# Side-chain replacements in a minibinder against a PemK/MazF family toxin

The target is a type II toxin-antitoxin system PemK/MazF family toxin from Chloroflexota.

Target sequence: MPPTMSGGRCMAYRRGEVVLVPFPFSDLSTTKVRPAIVVSNDACHQLEPDLLLAAITSNVSAATGSFDYLIQHWKEAGLRFSLALKPVLFTLDPQRVIHTIGVLHLTDLAEIDKRLKLALGLR

Starting minibinder: DEEIFDYYLNFLIEELEEAIVRKGQDRAEFEKSVRDFNKSAGGWTEEEKEKVAQKVEALREKYFQ

Computed backbone of the complex, before any changes:
């Protein structure tokens, strides 16, 4: 069921959750379903209608960049195979979330925080 | 459940094909990618493994005959 919205803000999802979402391709002619990580925090969700998500990829052998991160505790997060974070951010209406898969282990989320800070130029 | 696994299967196959078509991945690189995700398959059912193998073989035949 979609969550109940309060004042146009999303209250159903938390930072670190792994969700299945529609993701448009660069040409905008196709939409594909893929897992993503909620990176917006609760304060953001109280004020904004959309989630902020980070993309992940199954191409782990190519995820060797300085901002990529191979998720270590993927089974505990509900994932069915090893995946890597990409520093690709996008927004999504929470009503478009297809499934909630699970929650990242805290150590993986901490490492993702480091990569996102680097990618965004934050201290 | 089976619906969630089908989403994962589609995601996997789409990324394998993109690597071939858009990034020029050769046969050896393709087979390494297949070996890499098979390392994660220990918890999959036999039916799930068969579905993946069928789709991977279809890609292999399509691109690397």
């Amino acid at each position: 069921m979609p969550p109940t919205m309060s004042g146009g803000r999303c209250m159903a999802y938390r930072r670190g959750e792994v969700v299945l979402v529609p993701f448009p391709f660069s040409d905008l002619s196709t939409t594909k379903v893929r897992p993503a990580i909620v990176v917006s925090n609760d304060a953001c969700h109280q004020l904004e209608p959309d989630l902020l998500l980070a993309a992940i990829t199954s191409n782990v052998s190519a995820a060797t960049g300085s901002f990529d991160y191979l998720i270590q505790h993927w089974k505990e997060a509900g994932l069915r195979f090893s995946l890597a974070l990409k520093p690709v951010l996008f927004t999504l209406d929470p009503q478009r979330v297809i499934h909630t898969i699970g929650v990242l282990h805290l150590t993986d989320l901490a490492e993702i925080d480091k990569r996102l800070k680097l990618a965004l130029g934050l201290r | 459940d089976e619906e969630i696994f089908d989403y994962y299967l589609n995601f996997l196959i789409e990324e394998l094909e993109e690597a071939i078509v858009r990034k020029g991945q050769d046969r050896a690189e393709f087979e390494k990618s297949v070996r890499d995700f098979n390392k994660s398959a220990g918890g999959w059912t036999e039916e799930e493994k068969e579905k993946v193998a069928q789709k991977v073989e279809a890609l292999r035949e399509k691109y690397f005959q």

All structures and binding effects described here are computed predictions, not measurements.

## The binder's loop beside target R80 and F81

What happens on replacing W with L at binder position 44? This loop tryptophan lies against target R80 and F81 and hydrogen-bonds to the backbone of R80. Predicted affinity stays about level with that of the template, meaning the best design so far, so the starting sequence keeps that role. Leucine only grazes R80, and binder F5, L12 and S40 also give up contacts, losses that the outcome does not reflect.

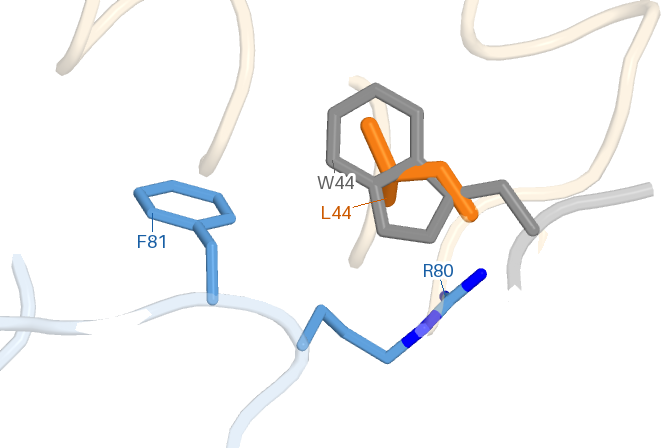
W to L at position 44 near target R80 and F81, with the old side chain in gray, the new one in orange and target residues in blue. In every panel, a dashed line is a polar contact in that particular model; the text goes by what most predictions agree on, which may be fewer bonds.

What about W to D at position 44, which removes the same ring from target R80 and F81? This variant is expected to be a weaker binder, and tryptophan stays. Its pose cannot be predicted reliably. Since leucine is tolerated, the site may need some nonpolar bulk, which a short, charged side chain lacks.

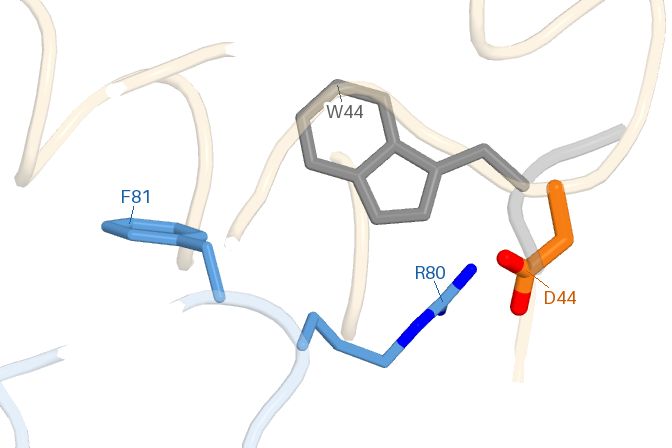
W to D at position 44, with the variant overlaid on the template's pose beside target R80 and F81.

## The start of helix 1

How does the binder respond to Y to D at position 8, where tyrosine rests on target L79, R80, F81 and I101? It performs about the same in silico, and the template is unchanged. Aspartate reaches only F81, but binder F5 and L9 now meet that ring too, and binder L12 meets target S58. These gains may offset the missing tyrosine.

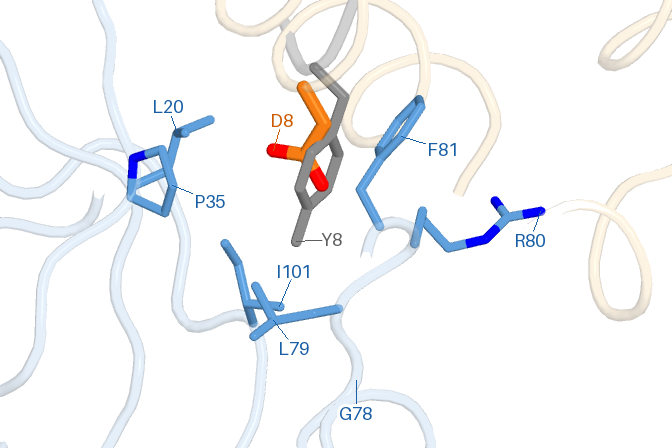
Y to D at position 8, among target residues including L79, R80, F81 and I101.

Does it matter if I becomes Q at position 4, which leans on target H99? The modelled interface is about as good as before, and the replacement is not kept. Glutamine still touches H99 and adds a hydrogen bond to the backbone of target I101, while binder Y7 loses target V33. The new bond may do little more than replace one to water.

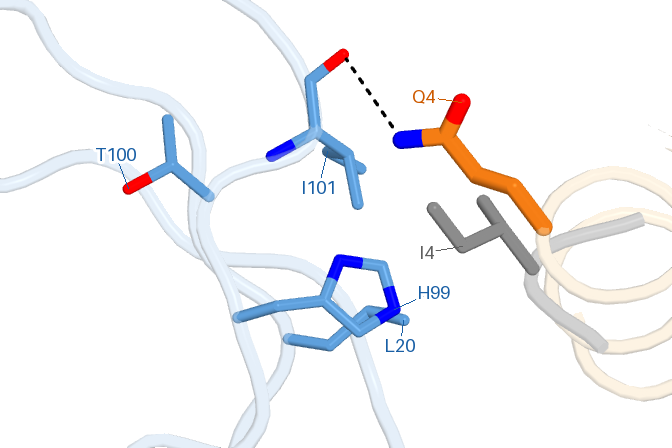
I to Q at position 4, with target L20, H99, T100 and I101.

What comes of E to M at position 3, where glutamate just brushes target H99? Predicted affinity hardly moves, so glutamate remains. Methionine finds no lasting partner, which suggests a peripheral position. Binder F5 slips off target R80 and binder L12 off target F81, at no evident cost.

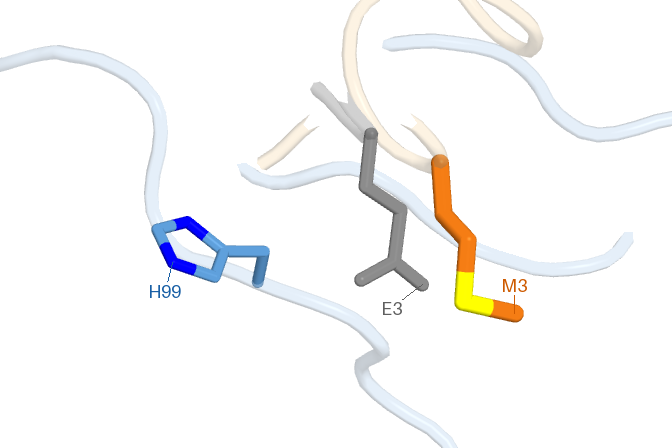
E to M at position 3, next to target H99.

## The rim near target S82 and N59

What is the effect of S to Q at position 40? This serine in helix 2 touches target W74 and F81 and hydrogen-bonds to the backbone of target S82. The variant roughly matches the template in silico and is set aside. Glutamine preserves those interactions and also packs against S82, so it seems to do much the same job with a longer side chain.

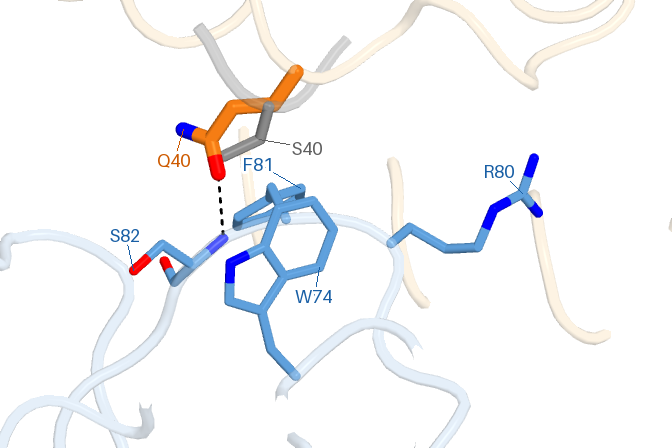
S to Q at position 40, with target W74, R80, F81 and S82.

And A to T at position 19, a helix 1 residue scarcely in reach of target N59? The complex is predicted to be about equally stable, and alanine is retained. Threonine does form a hydrogen bond with N59, but at the edge of an interface, competition from water probably leaves such a bond little net value.

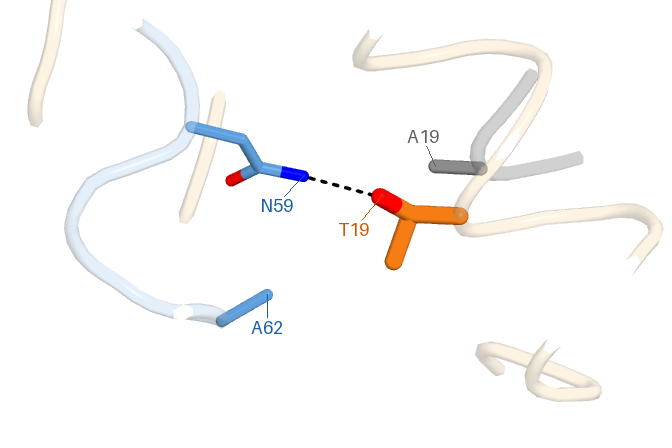
A to T at position 19, near target N59 and A62.

## The middle of helix 1

How does Y to L at position 8 fare, taking the aromatic ring away from target L79, R80, F81 and I101? Predicted affinity rises sharply, and this variant becomes the template. Leucine holds on to L79, R80 and F81 and trades I101 for target P35. Elsewhere, binder I4 gains target L20, binder F5 gains F81, and the backbone of binder G43 hydrogen-bonds to R80. A medium-sized side chain plausibly lets the helix settle better than tyrosine does, while filling space that aspartate leaves empty.

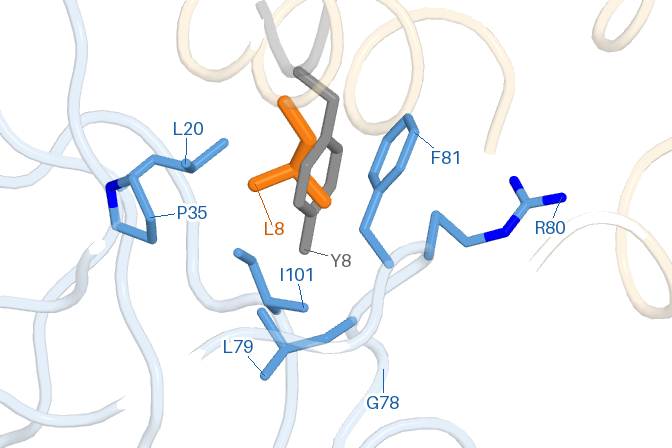
Y to L at position 8, among target residues including P35, L79, R80, F81 and I101.

What follows from E to D at position 14, which lies alongside target K32? The variant is expected to bind about as well as the new template, and glutamate stays. Aspartate maintains the contact and adds a salt bridge to K32. An ion pair with a flexible lysine is often worth little, which may be the case here.

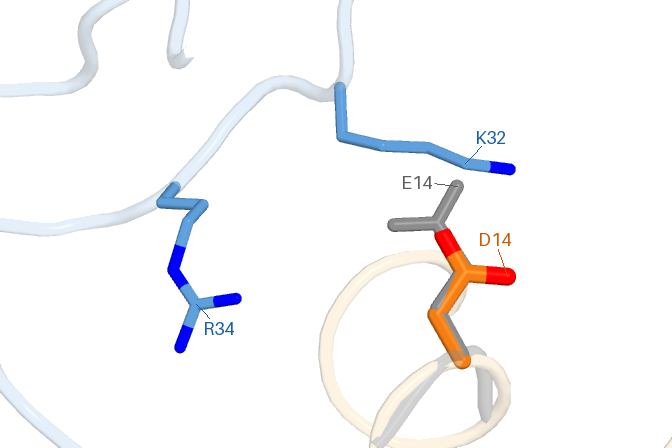
E to D at position 14, with target K32 and R34.

What if F becomes L at position 11, where the ring covers target R34, P35 and T57? The modelled interface deteriorates severely, so phenylalanine is kept. Leucine touches R34 and P35 but not T57, and binder E3, I4 and Y7 lose contacts farther along the helix. New interactions with target N59 and S61 do not make up the difference. The broad ring probably helps seat the helix on the target's strands.

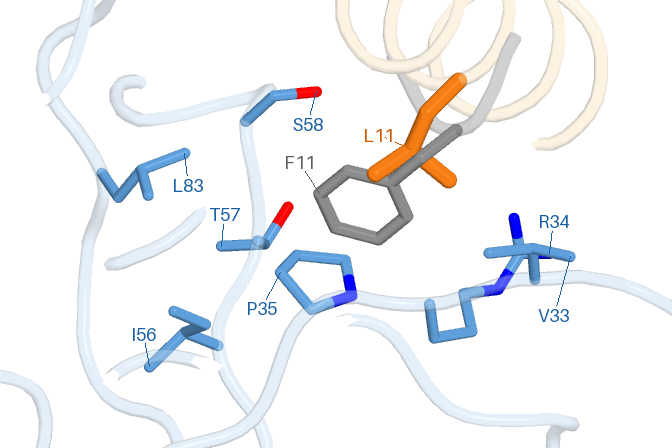
F to L at position 11, facing target residues including R34, P35 and T57.

## Around target F81

What does F to M at position 37 do, given that this helix 2 ring only skims target F81? The replacement is predicted to destabilize the complex and is dropped. Methionine makes no consistent contact with the target, and binder S40 loses both target W74 and its bond to the backbone of target S82. A flexible chain may support this part of helix 2 less well.

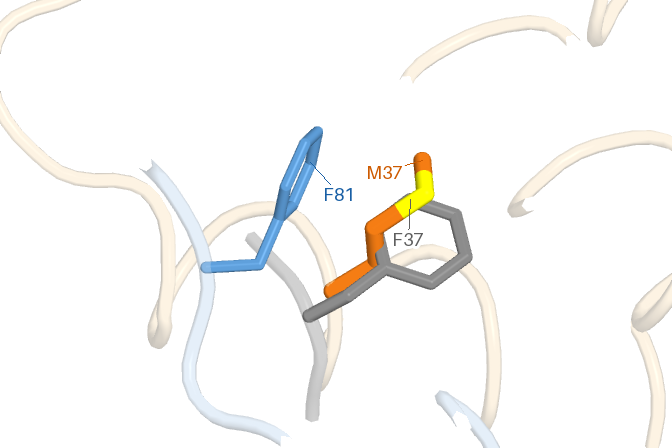
F to M at position 37, beside target F81.

How about F to I at position 37, starting from the same glancing contact with target F81? This variant outperforms the template in silico and takes its place. Isoleucine packs against F81, although the bond from binder G43 to target R80 disappears. Its compact, branched shape seems to fit beside the target's ring better than either phenylalanine or methionine.

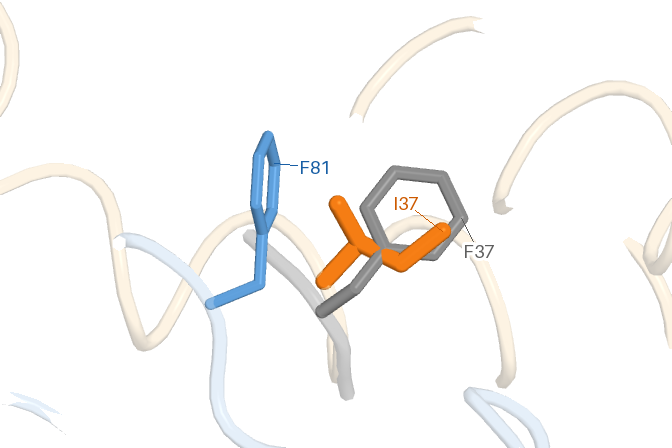
F to I at position 37, beside target F81.

Where does L to V at position 12 lead? The leucine, in helix 1, contacts target S58 and F81. The variant is expected to be a stronger binder, so V12 joins L8 and I37 in the template. Valine has the same partners, while binder L8 now reaches target L20 and binder G43 regains its bond to target R80. The benefit may be indirect, with a smaller side chain letting other parts of the binder come closer.

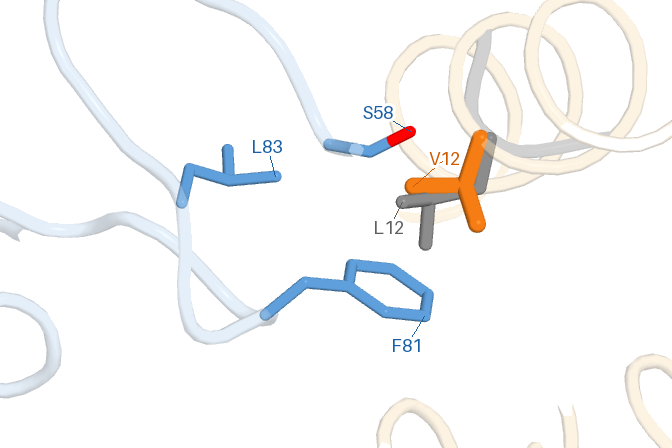
L to V at position 12, with target S58, F81 and L83.

What is the result of L to E at position 8, where leucine now sits against target L20, P35, R80 and F81? Predicted affinity is essentially unchanged, and leucine remains. Glutamate lies along target L79, R80 and F81 and hydrogen-bonds to the backbone of R80 and F81, while binder I4 loses target L20. Those bonds, which the shorter aspartate does not make in an earlier template, may compensate for lost nonpolar packing.

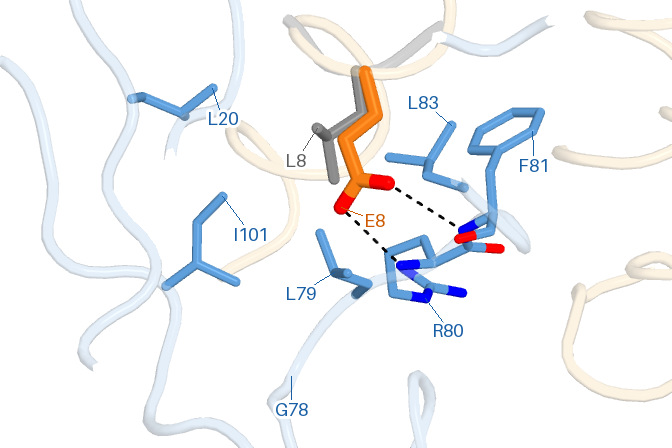
L to E at position 8, among target residues including L20, L79, R80 and F81.

How does the complex take F to I at position 5, whose ring spans target R80 and F81? The variant underperforms by a wide margin in silico and is not carried forward. Isoleucine retains only R80, and binder I4, L8 and V12 lose target I101, L20 and S58, respectively. Binder E18 picks up target F25 and a salt bridge with target R34. The pattern suggests that the helix shifts once the ring is gone.

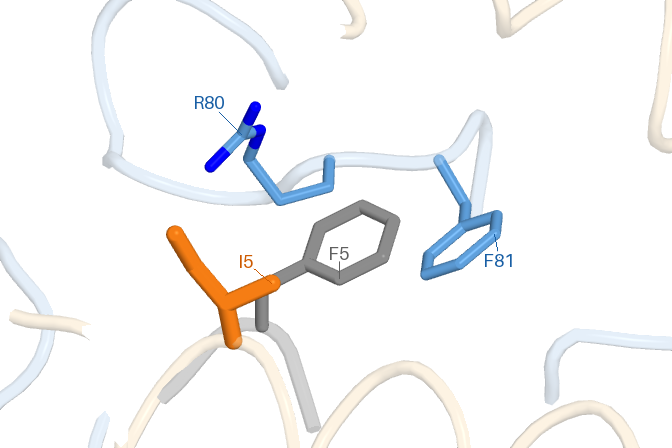
F to I at position 5, with target R80 and F81.

## Helix 1 along the target's strands

What happens with E to D at position 15? Glutamate forms a salt bridge with target R34 and hydrogen-bonds to target T57 and S58, including the S58 backbone. Predicted affinity falls, and the template stands. Aspartate keeps the bonds to R34 and S58 but misses T57, and binder L8 loses target L20, though binder F11 gains target S58 and L83. Because the charge is the same, shorter reach is the likely cause.

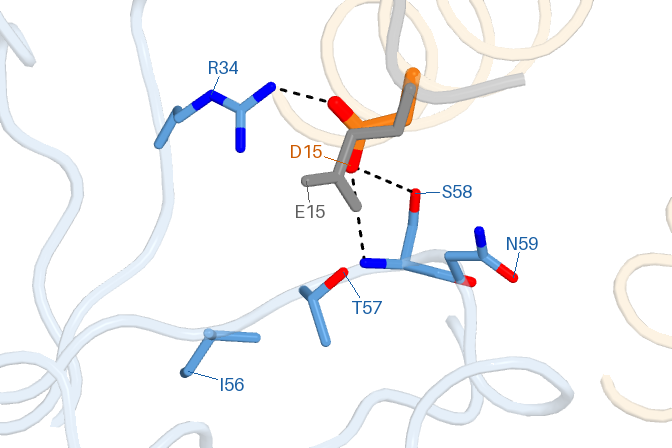
E to D at position 15, with target residues including R34, T57 and S58.

Does I to R at position 4 make a difference, now that isoleucine touches target L20, H99 and I101? The modelled interface neither improves nor deteriorates appreciably, so isoleucine stays. Arginine keeps H99 and I101 but not L20. As with glutamine, the carbon stem of a polar side chain seems to provide enough packing here.

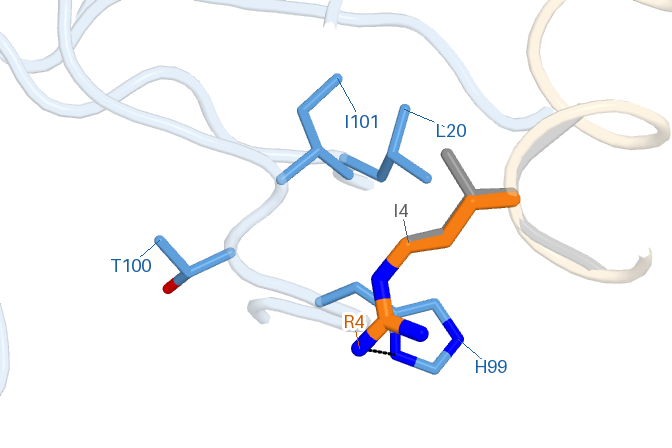
I to R at position 4, with target L20, H99, T100 and I101.

What of F to Y at position 11, which adds a hydroxyl to the ring lying on target R34, P35, I56 and T57? The variant is expected to be a weaker binder, and phenylalanine is retained. Tyrosine still packs against R34, P35 and T57, and it hydrogen-bonds to R34 and the backbone of I56, but it no longer packs against I56. The new bonds may not repay the cost of stripping water from the hydroxyl and fitting it in.

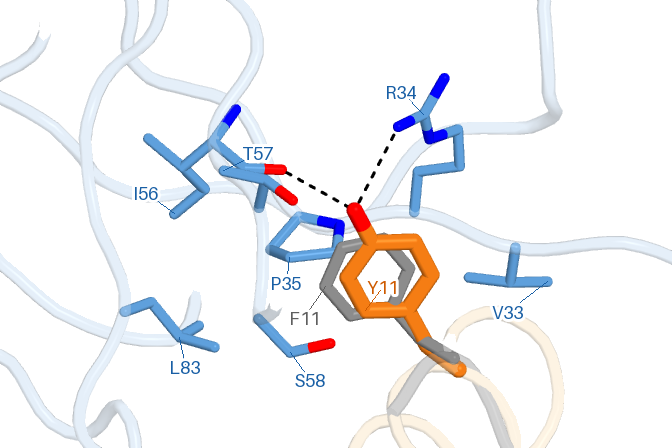
F to Y at position 11, facing target residues including R34, P35, I56 and T57.

## The interface as a whole

The best design in the series combines Y to L at position 8, L to V at position 12 and F to I at position 37. It is expected to be a much stronger binder than the starting sequence, and its interface is predicted with confidence.

Final sequence: DEEIFDYLLNFVIEELEEAIVRKGQDRAEFEKSVRDINKSAGGWTEEEKEKVAQKVEALREKYFQ

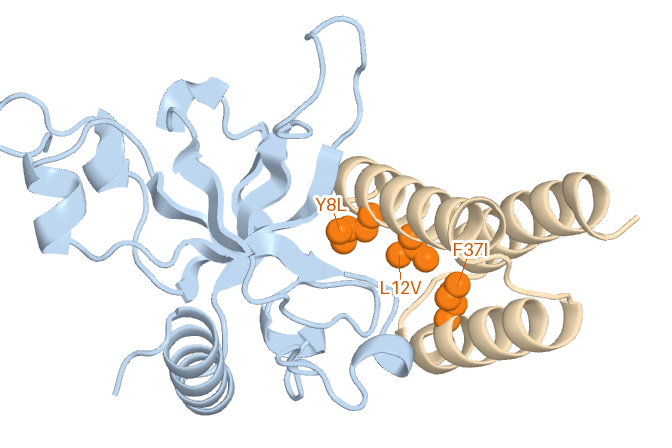
The final complex, with the target in pale blue, the binder in pale orange and side chains that differ from the start as orange spheres.

What does this target want from a binder? The predictions favor a helix anchored by phenylalanines, with binder F5 on target R80 and F81, and binder F11 on target R34, P35, I56 and T57. They also favor glutamate at position 15, long enough to link target R34, T57 and S58. Around target F81, fit appears to count for more than bulk: leucine at position 8, where glutamate does about as well, valine at 12 and isoleucine at 37. Binder Y7, on target L20, V33, I98 and H99, and binder E48, paired with target R80, also belong to the modelled interface, though no variant tests them.

The predictions argue against the aliphatic replacements tried at positions 5 and 11, tyrosine at 11, aspartate at 15 or 44, and methionine at 37. Position 44 accepts tryptophan or leucine. Positions 3, 4, 14, 19 and 40 tolerate the replacements tried, but an extra hydrogen bond or salt bridge at these margins brings no clear gain in predicted affinity.